Designing a minibinder against a Chryseobacterium plasmid stabilization protein

How do you grip a surface that is both greasy and charged? The site on this plasmid stabilization protein from Chryseobacterium is mostly helical, with aromatic rings and isoleucines lying among many acidic side chains and a few arginines. A binder has to cover the nonpolar parts without stranding charged groups away from water or a partner. Every structure and outcome described here comes from computation, with no experimental measurement behind it.

The target sequence is: MRIIFSEIASRSYEDIIEFLSRNWTEKEISLFIDEAEKVAEKLKKGKFNLYQKYSHNVRSALIGKKHVRMFFRKESEDLIKVLLFFDMRQDPQKLLDLLS

The starting design, a 79-residue minibinder, is: MMELWRGFIQAASRHRLDPQRVVAFVRQISEVARQAKRTGRRRAGIRELERIQRRFPEVSRHADVTLDRDANLVVTFFN

This is the structural model for those sequences.
């Protein structure tokens, strides 16, 4: 299973890391990265169906025990596209707009 | 992309670098690579990476950053 990242996914990942860098230690940033990498590794192993369904072919994973969810879509039998990293404390309409 | 971020955050911890400076550096080099892929201007991208590395000497003393033929970032960490 191949994993690719949309530009929105890459920028939202960077935005979260930047937010963490202003308020948290390098250890907390590393924990976020490690948790996101664990999800990506499970997806590479084909474990897409383990994750919470958001819509037809889109699922999400909670990153750590915090409020960030990673959203991803199965594009084909062997390709998953990461769509977005989103802090769920934000306005839910923002999530709908970014995923539409 | 994730491995790039992991590498530099680990370097920031190891060398006690300012996390905000490291984050700014990684965002800037990532944007250069994205632009080089989109435009095909790899050599201009390399020149911009050199300028960024000069603006962040505390980071670039621990890693060298360039682009390969496909405009992917190539990072070599020192130590």
């Amino acid at each position: 299973m191949r994993i690719i990242f949309s530009e929105i996914a890459s920028r939202s990942y960077e935005d979260i890391i930047e937010f963490l860098s202003r308020n948290w230690t390098e250890k907390e940033i590393s924990l976020f990265i490690d948790e996101a990498e664990k999800v990506a590794e499970k997806l590479k192993k084909g474990k897409f169906n383990l994750y919470q369904k958001y819509s037809h072919n889109v699922r999400s994973a909670l990153i750590g025990k915090k409020h960030v969810r990673m959203f991803f879509r199965k594009e084909s039998e062997d390709l998953i596209k990461v769509l977005l990293f989103f802090d769920m404390r934000q306005d839910p309409q923002k999530l709908l707009d970014l995923l539409s | 992309m994730m491995e790039l971020w992991r590498g530099f955050i680990q370097a920031a911890s190891r060398h006690r670098l300012d996390p905000q400076r490291v984050v700014a550096f990684v965002r800037q080099i990532s944007e250069v690579a994205r632009q080089a892929k989109r435009t095909g201007r790899r050599r201009a991208g390399i020149r911009e990476l050199e300028r960024i590395q000069r603006r962040f000497p505390e980071v670039s003393r621990h890693a060298d950053v360039t682009l390969d033929r496909d405009a992917n970032l190539v990072v070599t960490f020192f130590n």

The binder meets the target with its N-terminus and first two helices. Each variant makes one edit to the best design so far and is compared with that design.

Variant 1. E31Y replaces Glu31 in the binder's second helix, which forms a salt bridge with the target's Arg11. Following this edit, the complex shows impaired binding in the prediction. The tyrosine finds no lasting contact with the target. The likely cost is the lost charge pair, since a neutral ring cannot balance an arginine as a carboxylate does. The starting design stays in place.

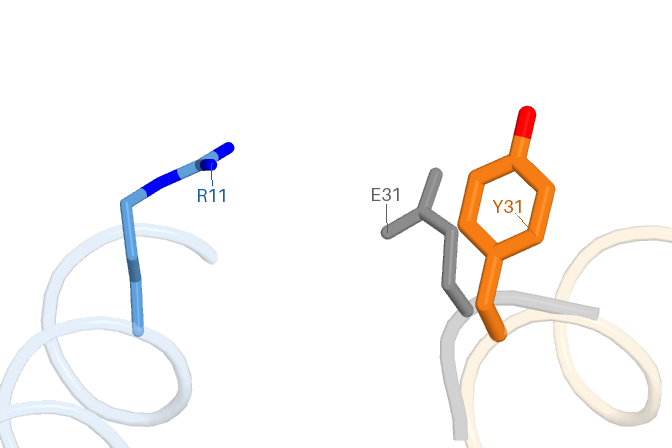
E31Y near the target's Arg11, with the old side chain in gray, the new one in orange and target residues in blue. Here and below, any dashes link polar atoms that lie close in one sampled model; a bond that most other predictions lack is treated as absent in the text.

Variant 2. R6L changes Arg6 in the binder's first helix, which lies against the target's Glu37 and pairs with its charge. The variant shows reduced predicted binding and is dropped. Leucine only grazes the target's Ser30, Ile33 and Asp34, while the binder's Ile9 loses the target's Ile33 and picks up Trp24. A branched, greasy side chain may sit awkwardly on this partly acidic patch, but with several contacts shifting, the missing salt bridge need not be the cause.

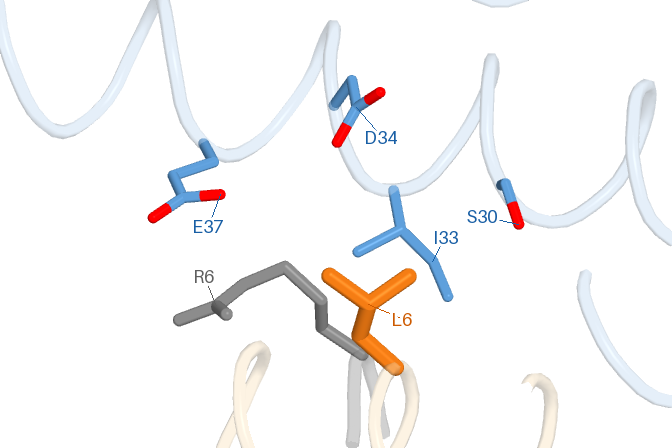
R6L with the target's Ser30, Ile33, Asp34 and Glu37.

Variant 3. L73N alters Leu73, in the binder's second strand, which has no stable contact with the target. Should the binder carry this edit, its affinity is expected to rise. Asparagine does not reach the target either. Elsewhere, the binder's Ile9 gains contact with the target's Glu26, and the binder's Met2 leaves the target's Phe85. These small shifts do not explain the gain, which may come indirectly through the binder's own fold. L73N is carried forward.

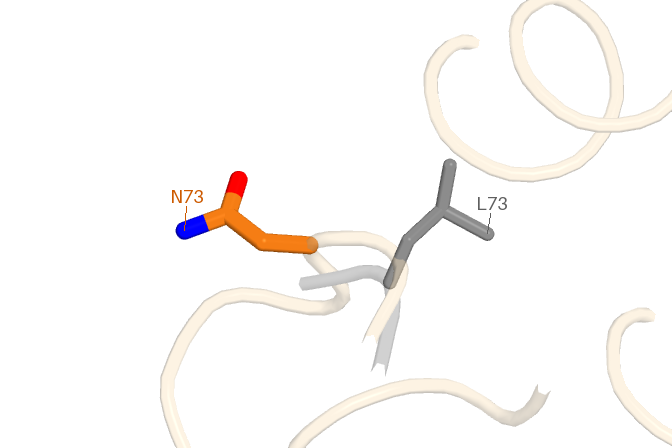
L73N, with the old binder laid onto the new pose and no target residue near enough to draw.

Variant 4. P19L replaces Pro19, early in the binder's second helix, where it just brushes the target's Ser21. Given this edit, modelled binding rises. Leucine rests against the target's Ser21, Glu26 and Ile29. New hydrogen bonds also link the binder's Ser13 to the target's Glu26, and the binder's Gln20 to the backbone of the target's Ser21, though the binder's Ile9 loses some contact. Plausibly, trading the rigid proline ring for an ordinary nonpolar side chain lets this end of the helix settle against the target. The best design so far now carries L73N and P19L.

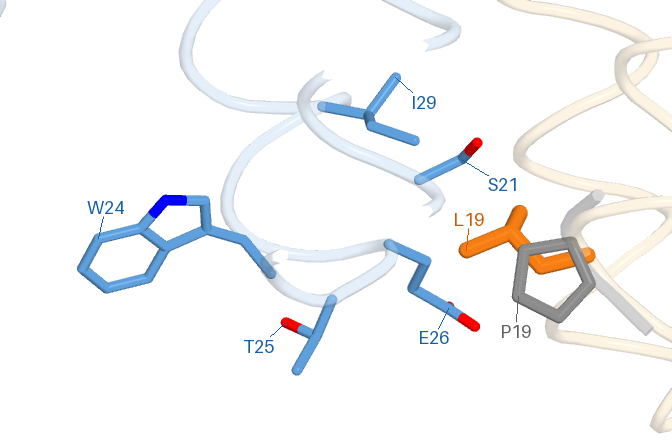
P19L with the target's Ser21, Trp24, Thr25, Glu26 and Ile29.

Variant 5. V59I enlarges Val59 in the binder's fourth helix, a residue that makes no persistent contact with the target. The computed verdict is neutral. Isoleucine also stays clear of the target, and one extra carbon away from the interface presumably changes little. Valine stays.

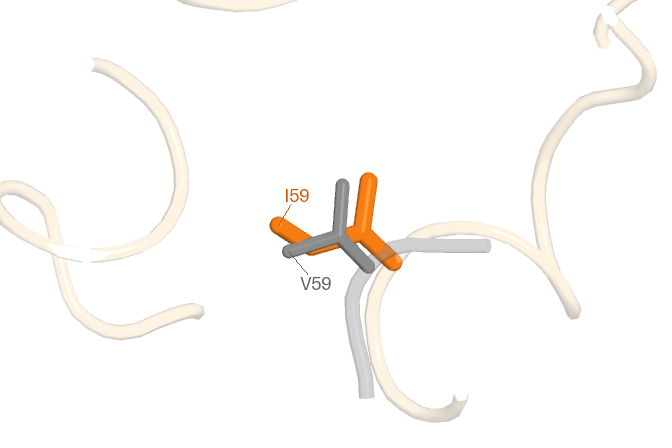
V59I, with no target residue close enough to be drawn.

Variant 6. Q20T shortens Gln20 in the binder's second helix, which touches the target's Ser21 and hydrogen bonds to its backbone. The edit leaves predicted affinity about where it was and is not kept. Threonine only skims that serine, and the hydrogen bond from the binder's Ser13 to the target's Glu26 disappears too. Neither bond seems to be worth much, perhaps because water can satisfy the same groups.

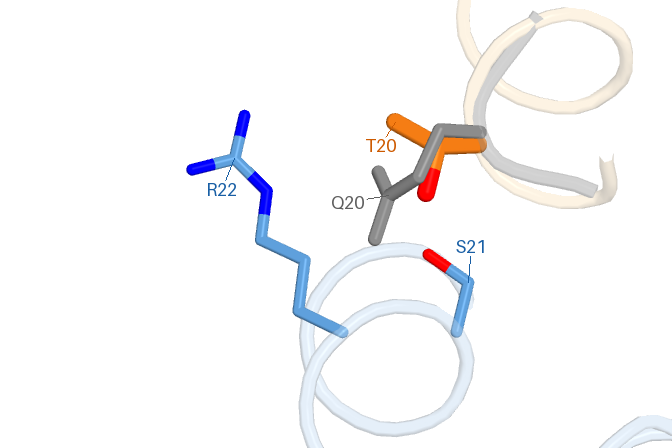
Q20T beside the target's Ser21 and Arg22.

Variant 7. R38K swaps Arg38, far along the binder's second helix, which leans on the target's Glu7, forms a salt bridge with it and sits near the like charge of the target's Arg11. Following the swap, the modelled complex shows essentially unchanged binding. Lysine makes less snug contact but keeps both the salt bridge and the positive neighbor. The electrostatics are much the same, which probably explains the tie. Arginine remains.

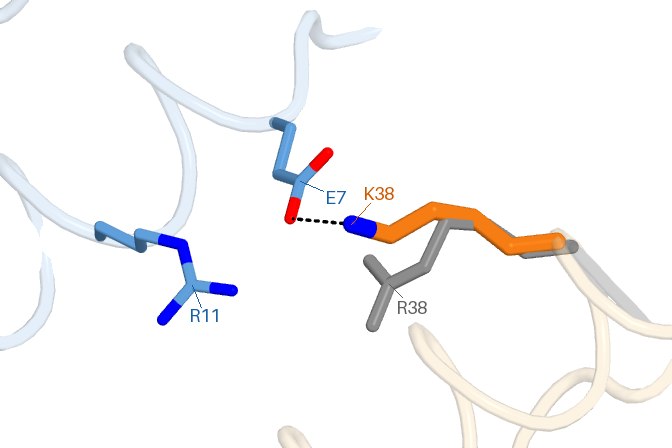
R38K with the target's Glu7 and Arg11.

Variant 8. Q20N returns to the binder's Gln20 and its hydrogen bond to the backbone of the target's Ser21. This variant shows about the same predicted binding. Asparagine keeps the amide but is one carbon shorter, so it loses the bond and only lightly touches the target's Ser21 and Arg22. Together with threonine, it suggests that a small polar residue serves about as well here. The edit is not adopted.

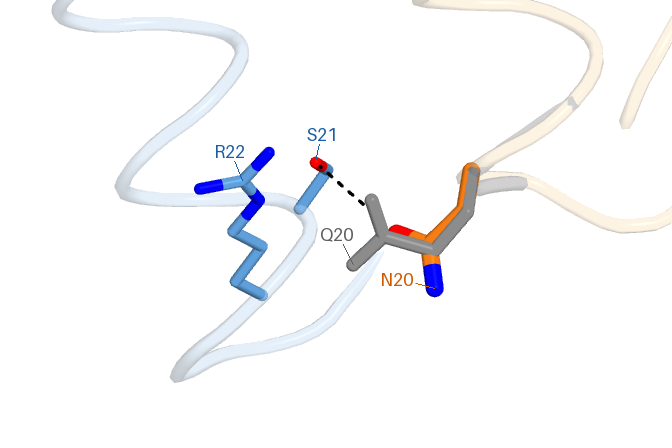
Q20N beside the target's Ser21 and Arg22.

Variant 9. E3K reverses the charge of Glu3 in the binder's first helix, which has only glancing contact with the target's Glu37. Should the binder carry it, affinity is expected to hold steady. Lysine stays just as marginal and forms no salt bridge. Opposite charges look attractive on paper, but these are probably too loosely associated to matter. Glu3 is retained.

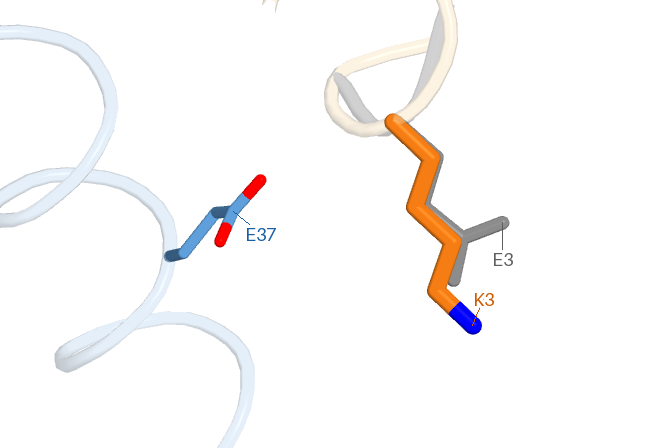
E3K near the target's Glu37.

Variant 10. S13A removes the hydroxyl from Ser13 in the binder's first helix, which hydrogen bonds to the target's Glu26. Given this edit, computed binding stays level. Alanine still nestles against that glutamate, and the binder's Leu19 gains contact with the target's Thr25. Either the hydrogen bond adds little, or the new contact and alanine's liking for helices make up for it. Serine stays.

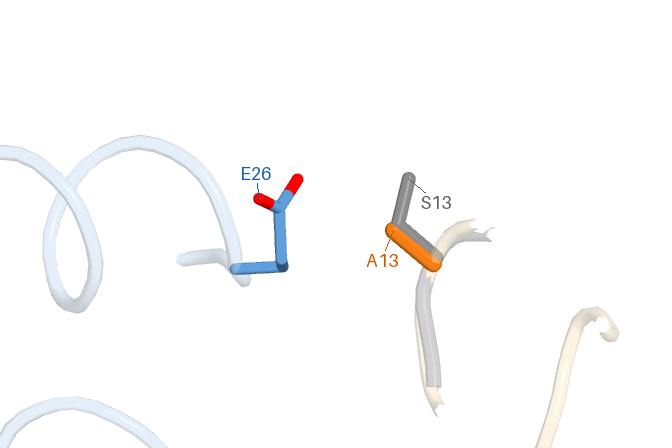
S13A next to the target's Glu26.

Variant 11. R6H revisits the binder's Arg6, which in the best design so far forms salt bridges with the target's Asp34 and Glu37. The predicted verdict is neutral. Histidine lies against the target's Ile33 and Glu37 and hydrogen bonds to the latter. A polar ring appears to suit this mixed patch about as well as a full positive charge does. The edit is set aside.

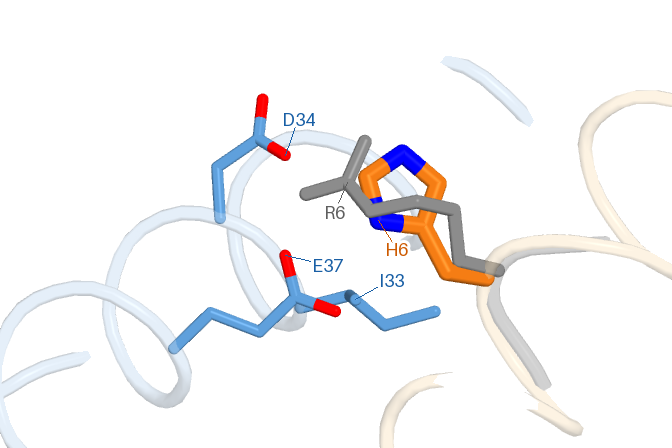
R6H with the target's Ile33, Asp34 and Glu37.

Variant 12. R27Y replaces Arg27, in the middle of the binder's second helix, which lies across the target's Glu14 and Asp15 and forms salt bridges with both and with Glu18. The edit weakens predicted affinity and is discarded. Tyrosine still covers the target's Glu14 and Asp15 and hydrogen bonds to Asp15, but the salt bridges are gone. Bulk and a hydroxyl are apparently a poor substitute for positive charge amid clustered carboxylates.

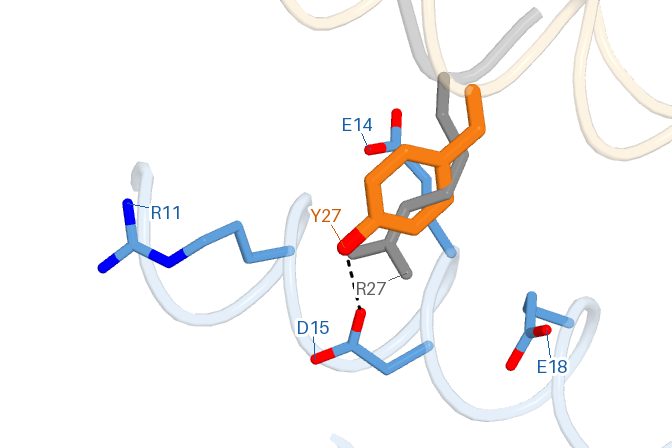
R27Y with the target's Arg11, Glu14, Asp15 and Glu18.

Variant 13. R27A cuts the same binder arginine back to a methyl group, in its place opposite the target's Glu14, Asp15 and Glu18. Following this edit, the complex shows impaired binding in the model. Alanine scarcely reaches the target's Glu18, and extra contacts between the binder's Val23 and the target's Ile17 and Ser21 do not compensate. With both a large and a small neutral residue falling short, charge is the likeliest requirement. Arg27 stays.

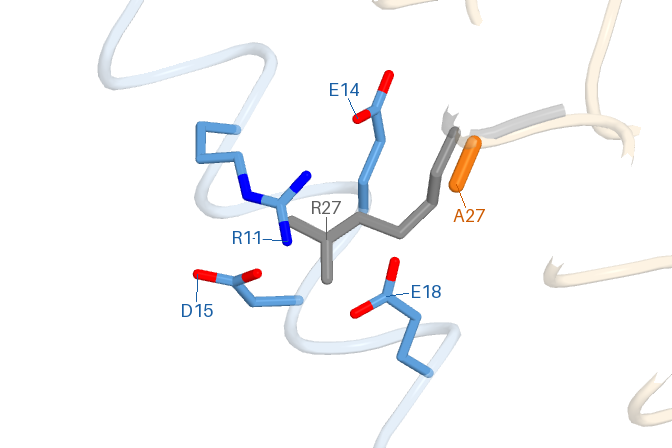
R27A with the target's Arg11, Glu14, Asp15 and Glu18.

Variant 14. L19V trims the binder's Leu19, which contacts the target's Ser21, Glu26 and Ile29. The variant shows roughly unchanged predicted binding. Of those partners valine keeps only Glu26, while the binder's Ile9 and Val23 pick up the target's Ile33 and Ile17, respectively. Leucine's full reach therefore seems optional, and the earlier gain may owe more to removing proline. Leucine is kept.

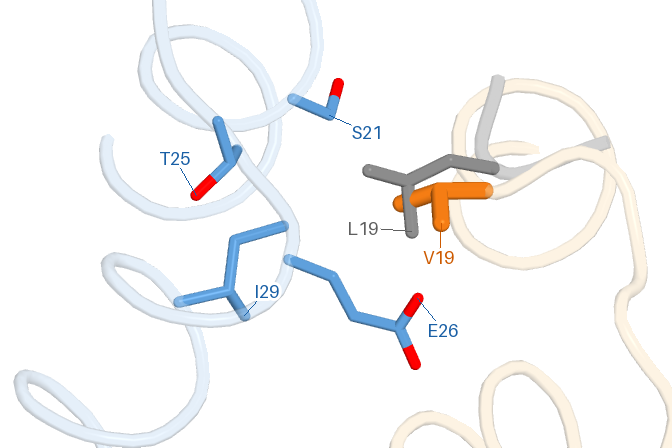
L19V with the target's Ser21, Thr25, Glu26 and Ile29.

Variant 15. R6A shrinks the binder's Arg6, the salt-bridge partner of the target's Asp34 and Glu37. Should the binder carry alanine here, its affinity is expected to hold steady. The methyl group merely brushes the target's Ile33 and Glu37, so the salt bridges look dispensable in this design. The earlier setback with leucine may reflect that side chain's shape, or the fact that it was tried before L73N and P19L. The edit is not carried forward.

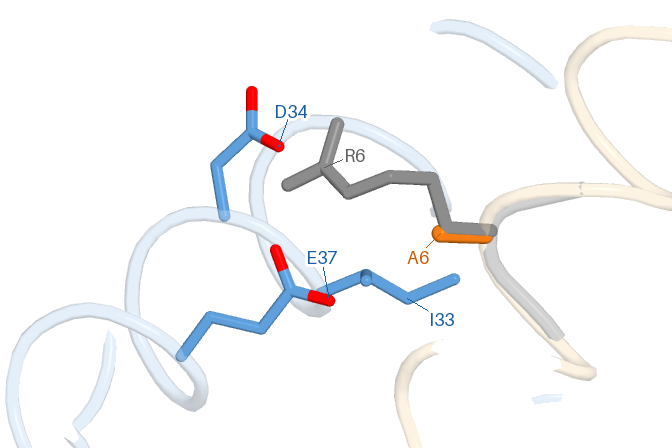
R6A with the target's Ile33, Asp34 and Glu37.

Variant 16. V23P replaces Val23, within the binder's second helix, which rests against the target's Glu18. Given this edit, predicted binding drops sharply. Proline contacts the target's Ser21 instead. The binder's Leu19 gains a backbone hydrogen bond to that serine but loses its packing against the target's Ser21 and Ile29, and the binder's Ser13 no longer bonds to the target's Glu26. Proline cannot donate the backbone hydrogen bond a helix relies on, so it probably distorts this stretch and displaces its neighbors. Valine stays.

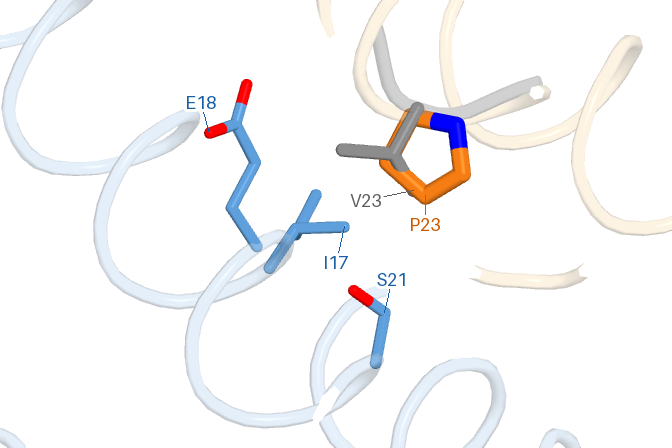
V23P with the target's Ile17, Glu18 and Ser21.

The best design overall is variant 4, which combines L73N and P19L. It is predicted to bind far better than the starting design, with a confidently modelled interface.

Its sequence is: MMELWRGFIQAASRHRLDLQRVVAFVRQISEVARQAKRTGRRRAGIRELERIQRRFPEVSRHADVTLDRDANNVVTFFN

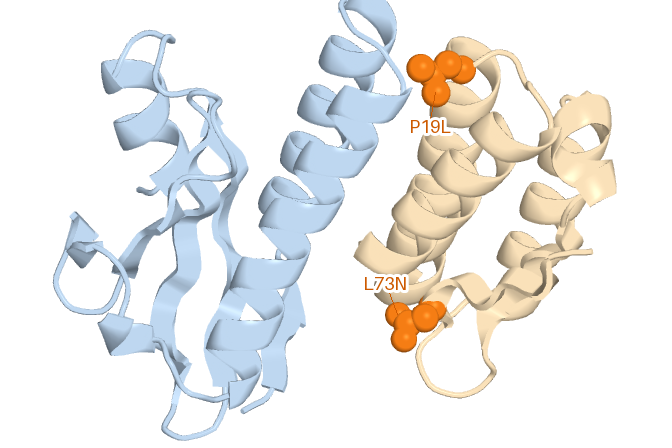
The final complex, with the target in pale blue, the binder in pale orange and the side chains that differ from the start as orange spheres.

So what does this target want? The predictions favor complementary charges along the binder's second helix, most clearly an arginine at position 27 facing the target's Glu14, Asp15 and Glu18. They also favor glutamate at binder position 31, opposite the target's Arg11, while arginine and lysine serve equally at position 38, opposite the target's Glu7. Binder position 19 does well with leucine or valine near the target's Glu26, and asparagine is preferred to leucine at position 73, for reasons the contacts leave open.

In the model, the binder's Met1, Met2, Trp5 and Ile9 cover a largely nonpolar surface that includes the target's Phe5, Tyr13, Ile17 and Ile29. They were never edited, so the case for large nonpolar side chains there rests on contacts alone. Binder positions 3, 13, 20 and 59 tolerate the changes tried, and position 6 accepts histidine or alanine, though leucine fared worse in the starting design. The predictions argue against neutral residues at binder position 27, tyrosine at 31, and proline in the second helix, at 19 and above all at 23.